Scientist: Our target is a bacterial carrier domain-containing protein, possibly just one domain of it, and the binder is an antibody Fv.

Target: MKIKLLDAIREIRPDLEFDGSVDFALHGVLDSLDIVLLVDEIEATLGIEIEVSQINPDVFSSFVTLLAYLNESSQR

Starting design: VH: EVQLVESGGGLVQPGGSLRLSCAASGFTLSSRRMTWVRQAPGKGLEWVSVILALDVTQYADSVKGRFTISRHNSKNTLFLQMNSLRAEDTAVYYCARRPEGSRALVWGQGTTVTVSS VL: DIQMTQSPSSLSASVGDRVTITCRASQSIRRGLNWYQQKPGKAPKLLIFAASSLQTGAPSRFSGSGSGTDFTLTISSLQPEDFATYYCQQDYPHGRYTFGQGTKLEIK

Modelled complex:
Amino acid sequence: MKIKLLDAIREIRPDLEFDGSVDFALHGVLDSLDIVLLVDEIEATLGIEIEVSQINPDVFSSFVTLLAYLNESSQR
Amino acid sequence: EVQLVESGGGLVQPGGSLRLSCAASGFTLSSRRMTWVRQAPGKGLEWVSVILALDVTQYADSVKGRFTISRHNSKNTLFLQMNSLRAEDTAVYYCARRPEGSRALVWGQGTTVTVSS
Amino acid sequence: DIQMTQSPSSLSASVGDRVTITCRASQSIRRGLNWYQQKPGKAPKLLIFAASSLQTGAPSRFSGSGSGTDFTLTISSLQPEDFATYYCQQDYPHGRYTFGQGTKLEIK
């Protein structure tokens, strides 16, 4: 999951330099278009549909918060 | 099963307007990527427009400023408002969707738009 | 926008032939390339996604290869029902999709 999520973020923003550490921020780094493109990339490549109510600052606050959400969603 | 049915095509004069509909069943439109693709007679497929999560939209350069993609989640229906129509807009218009966990597009049967004097 | 170029534009072949169709992207699309089959009067049908993955229900005689900018669709032993037009399509995450111009496969 972690490596696939990092690859998805790199697809959307190849200009960003990050090492995939669990503590790096997404809020204020990805703009609203980046977020919806990332949502679409996650669905297409990881098979996880993110409900519209979960496209919010809490879930998309940081790499760790998004990764935790995706891991929980994949276990349903 | 997922099903898409386009409607609203017809004959229209250059400069006219037309609204296409795509009725969806077997899934909810609200968070899904939906797209319009067209095919002119005897020609290849051409991407027209996409609507993403939070109703973020993008358009092919050939239609930008003239076409508007939208959806009504309560009606489970996707729309394409086409204004300032030109002869080169003559085509069969398909709506399409990616099913969960797939890059595949599921297509409707298409609706025909003819722009002619 | 990314331009997708298919070759050849048309091809004549006999039942049982091995057929290859190529697709080039104007810039790297990694493995974000799909192949569609379209018969007259019908909507396109997906055959290959992610450059090389066979769609469920598609015949195993279809295969895809490539990454980056150069991609190939192969039909290992052509069948009568395979005469159709084939399109490549880039499926990159930036919200824009483009198709190749198509390859018409005809019976010789």

What is the site like?

Colleague: It is largely helical, with acidic residues beside a hydrophobic patch. Numbering sequentially along each chain, heavy Arg32 forms salt bridges with target Glu43 and Glu49, heavy Arg33 and Arg98 with target Asp40, heavy Arg103 with target Glu41, and light Arg30 with target Glu11. Heavy Leu52, Ala53, Leu54 and Val56 gather around target Val36. However plausible, all the structures and binding effects we discuss are predictions rather than measurements.

Scientist: What does heavy Ser31→Asn, in CDR-H1, do?

Colleague: It probably ranks worse than the starting design, which remains the incumbent, our best so far. Serine hydrogen-bonds to target Glu49. With the longer asparagine, the model cannot place the antibody reliably, so the fate of that bond is unclear.

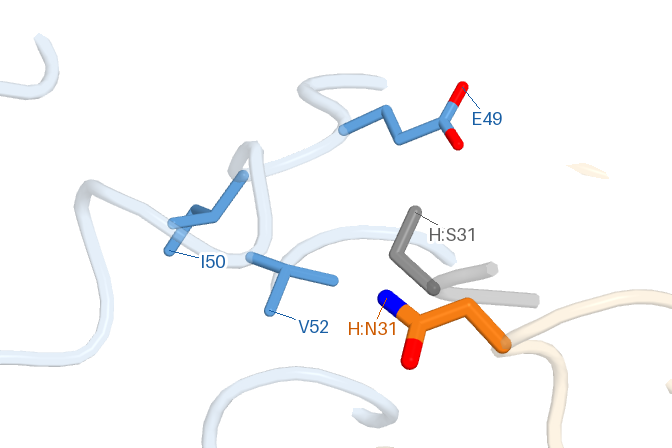
Heavy Ser31→Asn, with the old side chain in gray, the new one in orange, and target Glu49, Ile50 and Val52 in blue. Here and below, any dashes link polar atoms that lie close in one sampled model; the text counts only contacts that most of the models share.

Scientist: And heavy Gly101→Asn, in CDR-H3?

Colleague: Predicted binding is reduced. The glycine has no stable contact with the target, yet replacing it leaves no trustworthy pose. The loop may need glycine's small size or backbone freedom.

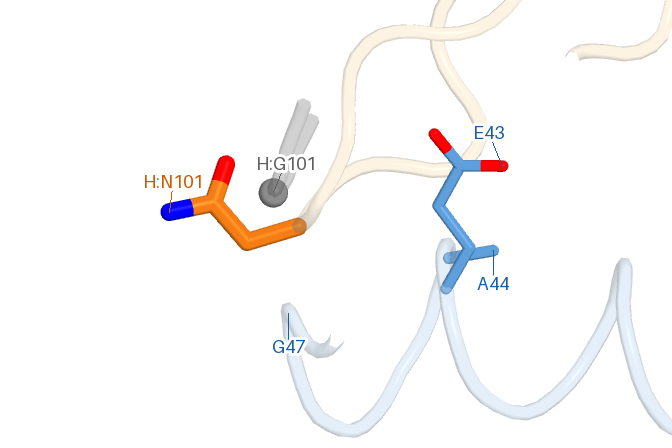
Heavy Gly101→Asn with target Glu43, Ala44 and Gly47.

Scientist: What about heavy Ser31→Asn/Glu100→Lys, changing both loops together?

Colleague: That pair ranks better and becomes the incumbent. Heavy Asn31 trades serine's bond to target Glu49 for one to the Ile50 backbone, and rests against Val52. Where heavy Glu100 only grazes target Glu43 and Gly47, lysine lies against both and against Glu49. New hydrogen bonds also reach the target backbone: from heavy Arg32 to Ile50, and from the backbones of heavy Gly101 and Ser102 to Glu43 and Ala44, respectively.

Reversing a negative charge beside an acidic surface plausibly lets the loops settle closer. Asn31 alone probably ranks worse, which suggests the lysine matters, but without a trial of lysine alone we cannot divide the credit.

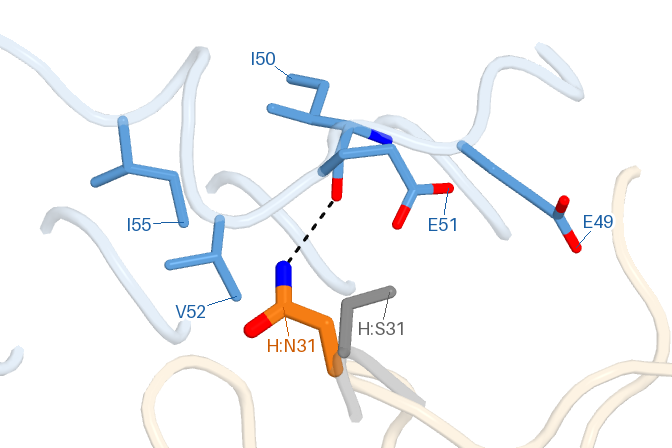
Heavy Ser31→Asn with target Glu49, Ile50, Glu51, Val52 and Ile55.

Scientist: Building on that pair, how does heavy Leu54→Ile in CDR-H2 fare?

Colleague: It ranks far worse. Leucine spans target Val36 and Ile55, whereas isoleucine keeps only Val36, and heavy Arg32 loses its bond to the target Ile50 backbone. The isomers are similarly hydrophobic, so shape is the likely cause: isoleucine branches closer to the backbone.

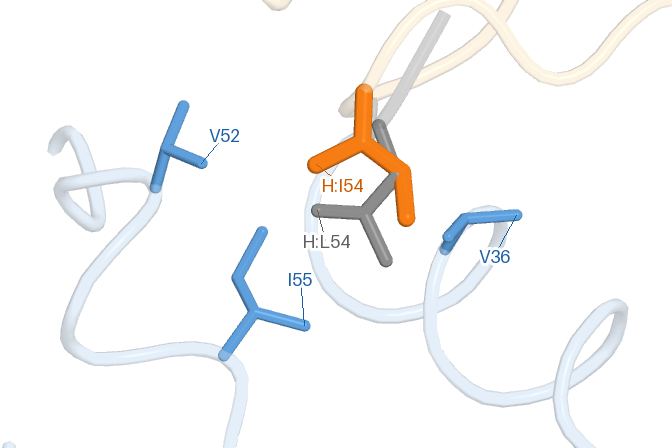
Heavy Leu54→Ile with target Val36, Val52 and Ile55.

Scientist: And heavy Leu52→Phe, in the same loop?

Colleague: This mutation is predicted to impair binding. Leucine sits against target Val36, but the ring lies on Leu37 and Asp40 instead, and heavy Arg32 again loses its bond to target Ile50. The extra bulk may shift the antibody on the helix.

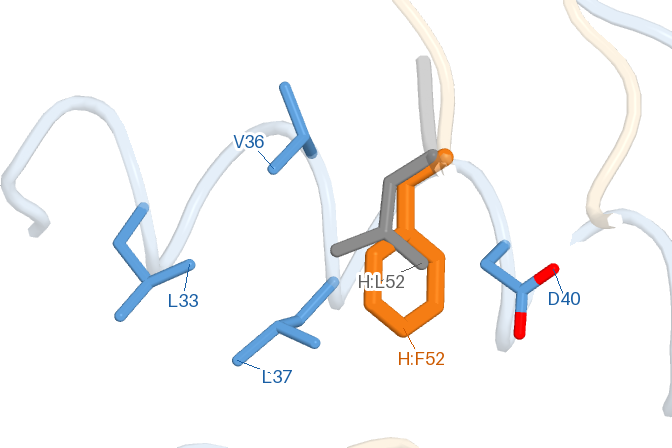
Heavy Leu52→Phe with target Leu33, Val36, Leu37 and Asp40.

Scientist: What happens with heavy Lys100→Tyr/Ser102→Gly in CDR-H3?

Colleague: By the model, it is far less likely to bind. The incumbent has lysine against target Glu43, Gly47 and Glu49, and the serine backbone bonded to target Ala44. The variant has no dependable pose. Losing a positive charge and loosening the loop could each hurt, and this trial cannot separate them.

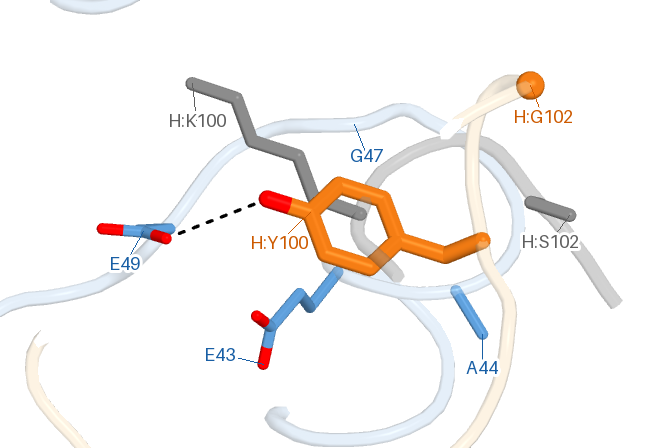
Heavy Lys100→Tyr/Ser102→Gly with target Glu43, Ala44, Gly47 and Glu49.

Scientist: How about heavy Leu54→Phe in CDR-H2?

Colleague: It ranks worse than the incumbent. The ring keeps target Ile55 and reaches Val52, but leaves Val36. Heavy Val56 also loses target Val36, and heavy Asn31 and Arg32 lose their bonds to the target Ile50 backbone. Accommodating a larger side chain seems to disturb both this loop and its neighbour.

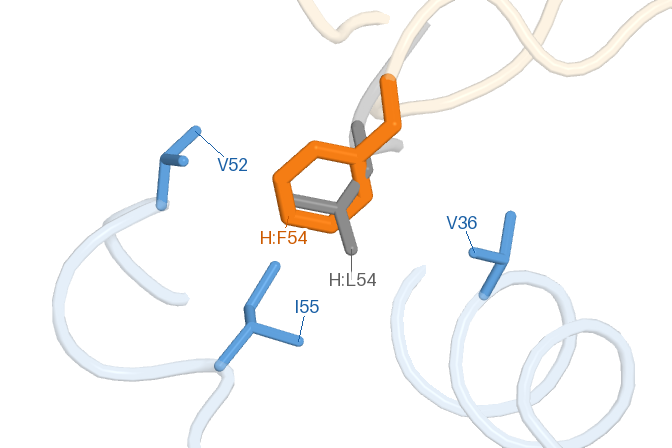
Heavy Leu54→Phe with target Val36, Val52 and Ile55.

Scientist: What does light Tyr92→Leu do in CDR-L3?

Colleague: Predicted binding is essentially unchanged, so tyrosine stays. Its packing against target Pro14 gives way to leucine's faint contact with Glu11, while heavy Arg103 gains a salt bridge to that glutamate. The changes may offset each other, or neither may matter much.

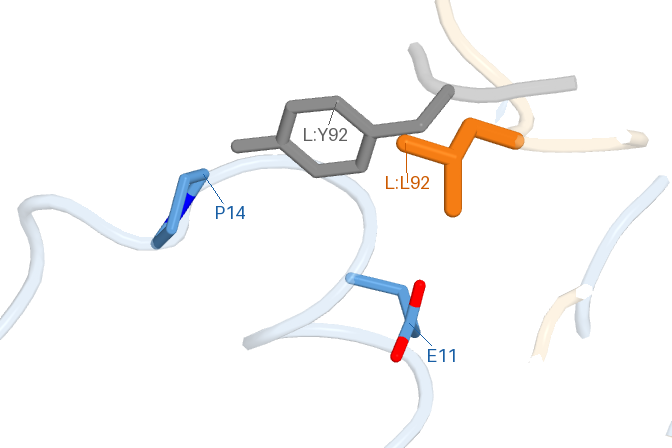
Light Tyr92→Leu with target Glu11 and Pro14.

Scientist: And heavy Thr28→Ser, in CDR-H1?

Colleague: Predicted binding is reduced. Neither residue contacts the target consistently, so the contacts do not explain the result.

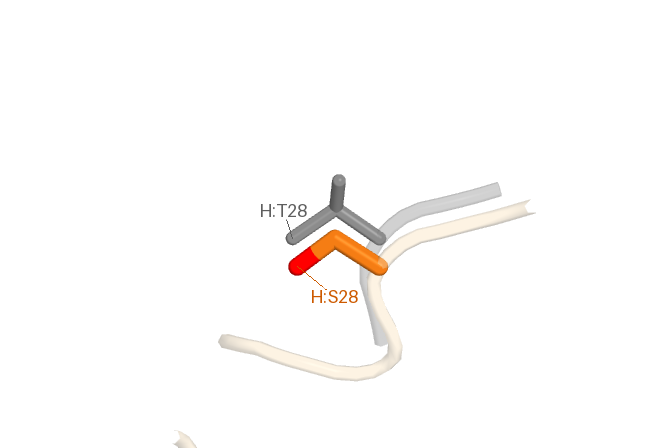
Heavy Thr28→Ser, with no target residue near enough to draw.

Scientist: What comes of heavy Leu54→Gly in CDR-H2?

Colleague: It ranks far worse. Glycine removes the side chain that spans target Val36 and Ile55, and no reliable pose emerges. Together with isoleucine and phenylalanine, this suggests the position needs a hydrophobic group of leucine's particular size and shape.

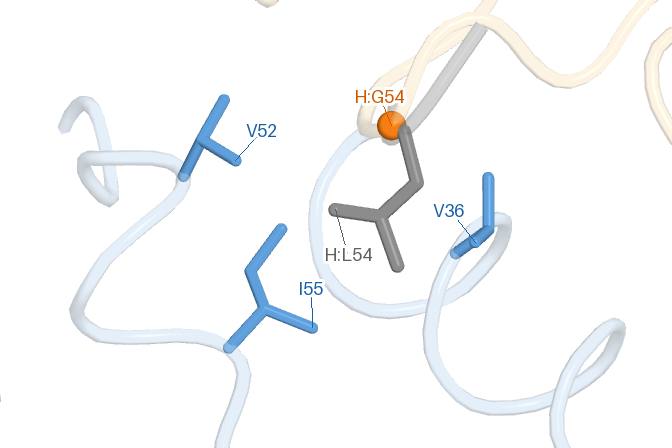
Heavy Leu54→Gly with target Val36, Val52 and Ile55.

Scientist: How does heavy Arg103→Lys in CDR-H3 compare?

Colleague: Predicted binding is improved, and the mutation joins the incumbent. Both residues form a salt bridge with target Glu41. Lysine's smaller charged group may fit more easily here, though the retained bridge does not itself explain the gain.

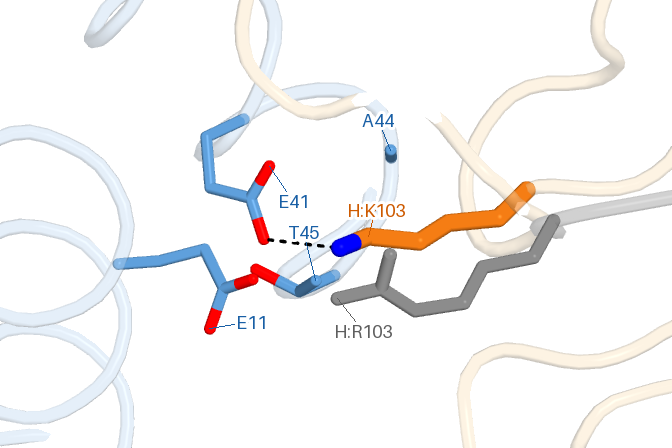
Heavy Arg103→Lys with target Glu11, Glu41, Ala44 and Thr45.

Scientist: And heavy Gln58→Phe, in CDR-H2?

Colleague: The model makes this design more likely to bind, so it is carried forward. Glutamine has no lasting target contact, and phenylalanine just brushes target Leu33. Elsewhere, heavy Arg32 gains salt bridges to target Glu49 and Glu51, while light His94 loses its packing against target Leu37. A nonpolar ring suits a leucine neighbour, but with so slight a contact, the benefit may be indirect.

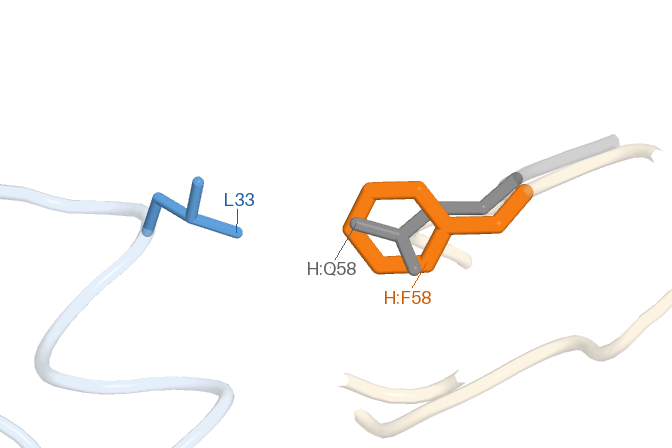
Heavy Gln58→Phe with target Leu33.

Scientist: What about heavy Leu29→Ile in CDR-H1?

Colleague: It ranks about level, and the incumbent keeps leucine. Neither side chain steadily engages the target, which may be why this swap is tolerated here but not at heavy position 54.

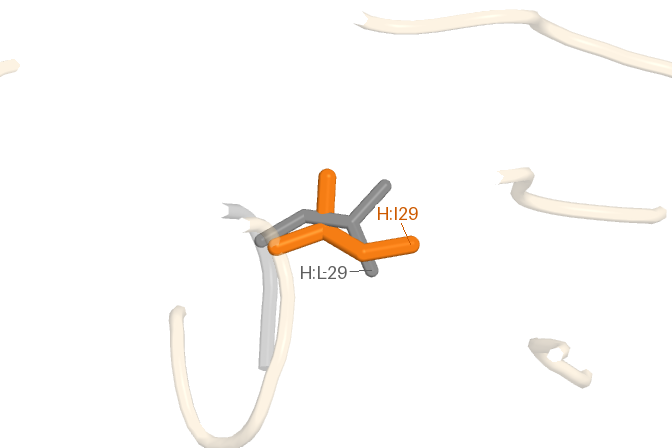
Heavy Leu29→Ile, with no target residue close enough to show.

Scientist: And light Pro93→Gly, in CDR-L3?

Colleague: Predicted binding is about unchanged, so proline stays. It only skims target Glu11, Leu37 and Glu41. Glycine makes no steady contact, while neighbouring light His94 regains target Leu37. Proline's rigidity appears dispensable here.

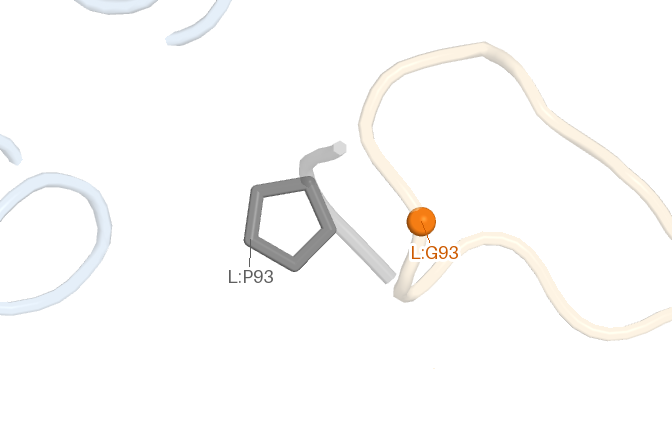
Light Pro93→Gly, with the old binder laid onto the new pose and no target residue near enough to draw.

Scientist: What does heavy Gly101→Asp do in CDR-H3?

Colleague: It is predicted to impair binding severely. Aspartate keeps glycine's backbone bond to target Glu43 and adds a hydrogen bond to the Gly47 backbone. Heavy Arg97 also gains a salt bridge to target Glu43, and light His94 a hydrogen bond to target Glu41. Those gains do not explain the decline. Since neutral asparagine also ranks worse in the starting design, a side chain here may strain the loop, with aspartate's charge perhaps adding repulsion from the acidic surface.

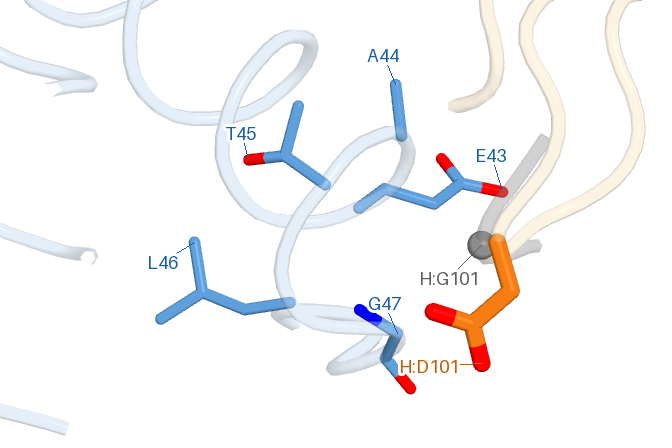
Heavy Gly101→Asp with target Glu43, Ala44, Thr45, Leu46 and Gly47.

Scientist: Which design comes out best overall?

Colleague: The one carrying heavy Ser31→Asn/Gln58→Phe/Glu100→Lys/Arg103→Lys. It ranks far better than the start, with moderate confidence in its predicted interface.

Final design: VH: EVQLVESGGGLVQPGGSLRLSCAASGFTLSNRRMTWVRQAPGKGLEWVSVILALDVTFYADSVKGRFTISRHNSKNTLFLQMNSLRAEDTAVYYCARRPKGSKALVWGQGTTVTVSS VL: DIQMTQSPSSLSASVGDRVTITCRASQSIRRGLNWYQQKPGKAPKLLIFAASSLQTGAPSRFSGSGSGTDFTLTISSLQPEDFATYYCQQDYPHGRYTFGQGTKLEIK

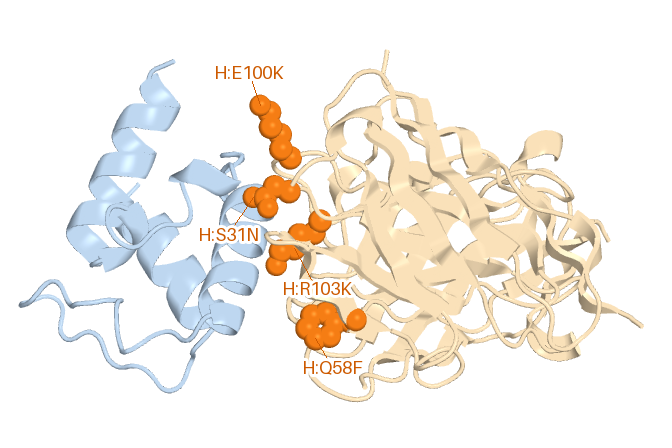
The whole final complex, with the target in pale blue, the binder in pale orange, and side chains that differ from the start as orange spheres.

Scientist: So what does this target want from a binder?

Colleague: The predictions favor positive side chains facing its acids: heavy Arg32 at target Glu43, Glu49 and Glu51, heavy Arg33 and Arg98 at target Asp40, heavy Lys100 beside target Glu49, and light Arg30 at target Glu11. At heavy position 103, facing target Glu41, they prefer lysine to arginine.

They also favor closely fitted aliphatic groups on the hydrophobic patch, with heavy Leu52 and Val56 against target Val36, and heavy Leu54 across target Val36, Val52 and Ile55. At the edge, heavy Phe58 is preferred to glutamine. The target's backbone offers further hydrogen bonds, at Ile50 to heavy Asn31 and Arg32, and at Glu43 and Ala44 to the backbones of heavy Gly101 and Ser102.

By the model, avoid reshaping heavy Leu54, putting a ring at heavy Leu52, replacing heavy Gly101 with asparagine or aspartate, trimming heavy Thr28 to serine, or combining heavy Tyr100 with Gly102. The light CDR-L3 mutations tried make little predicted difference, and the heavy loops carry most of the modelled interface.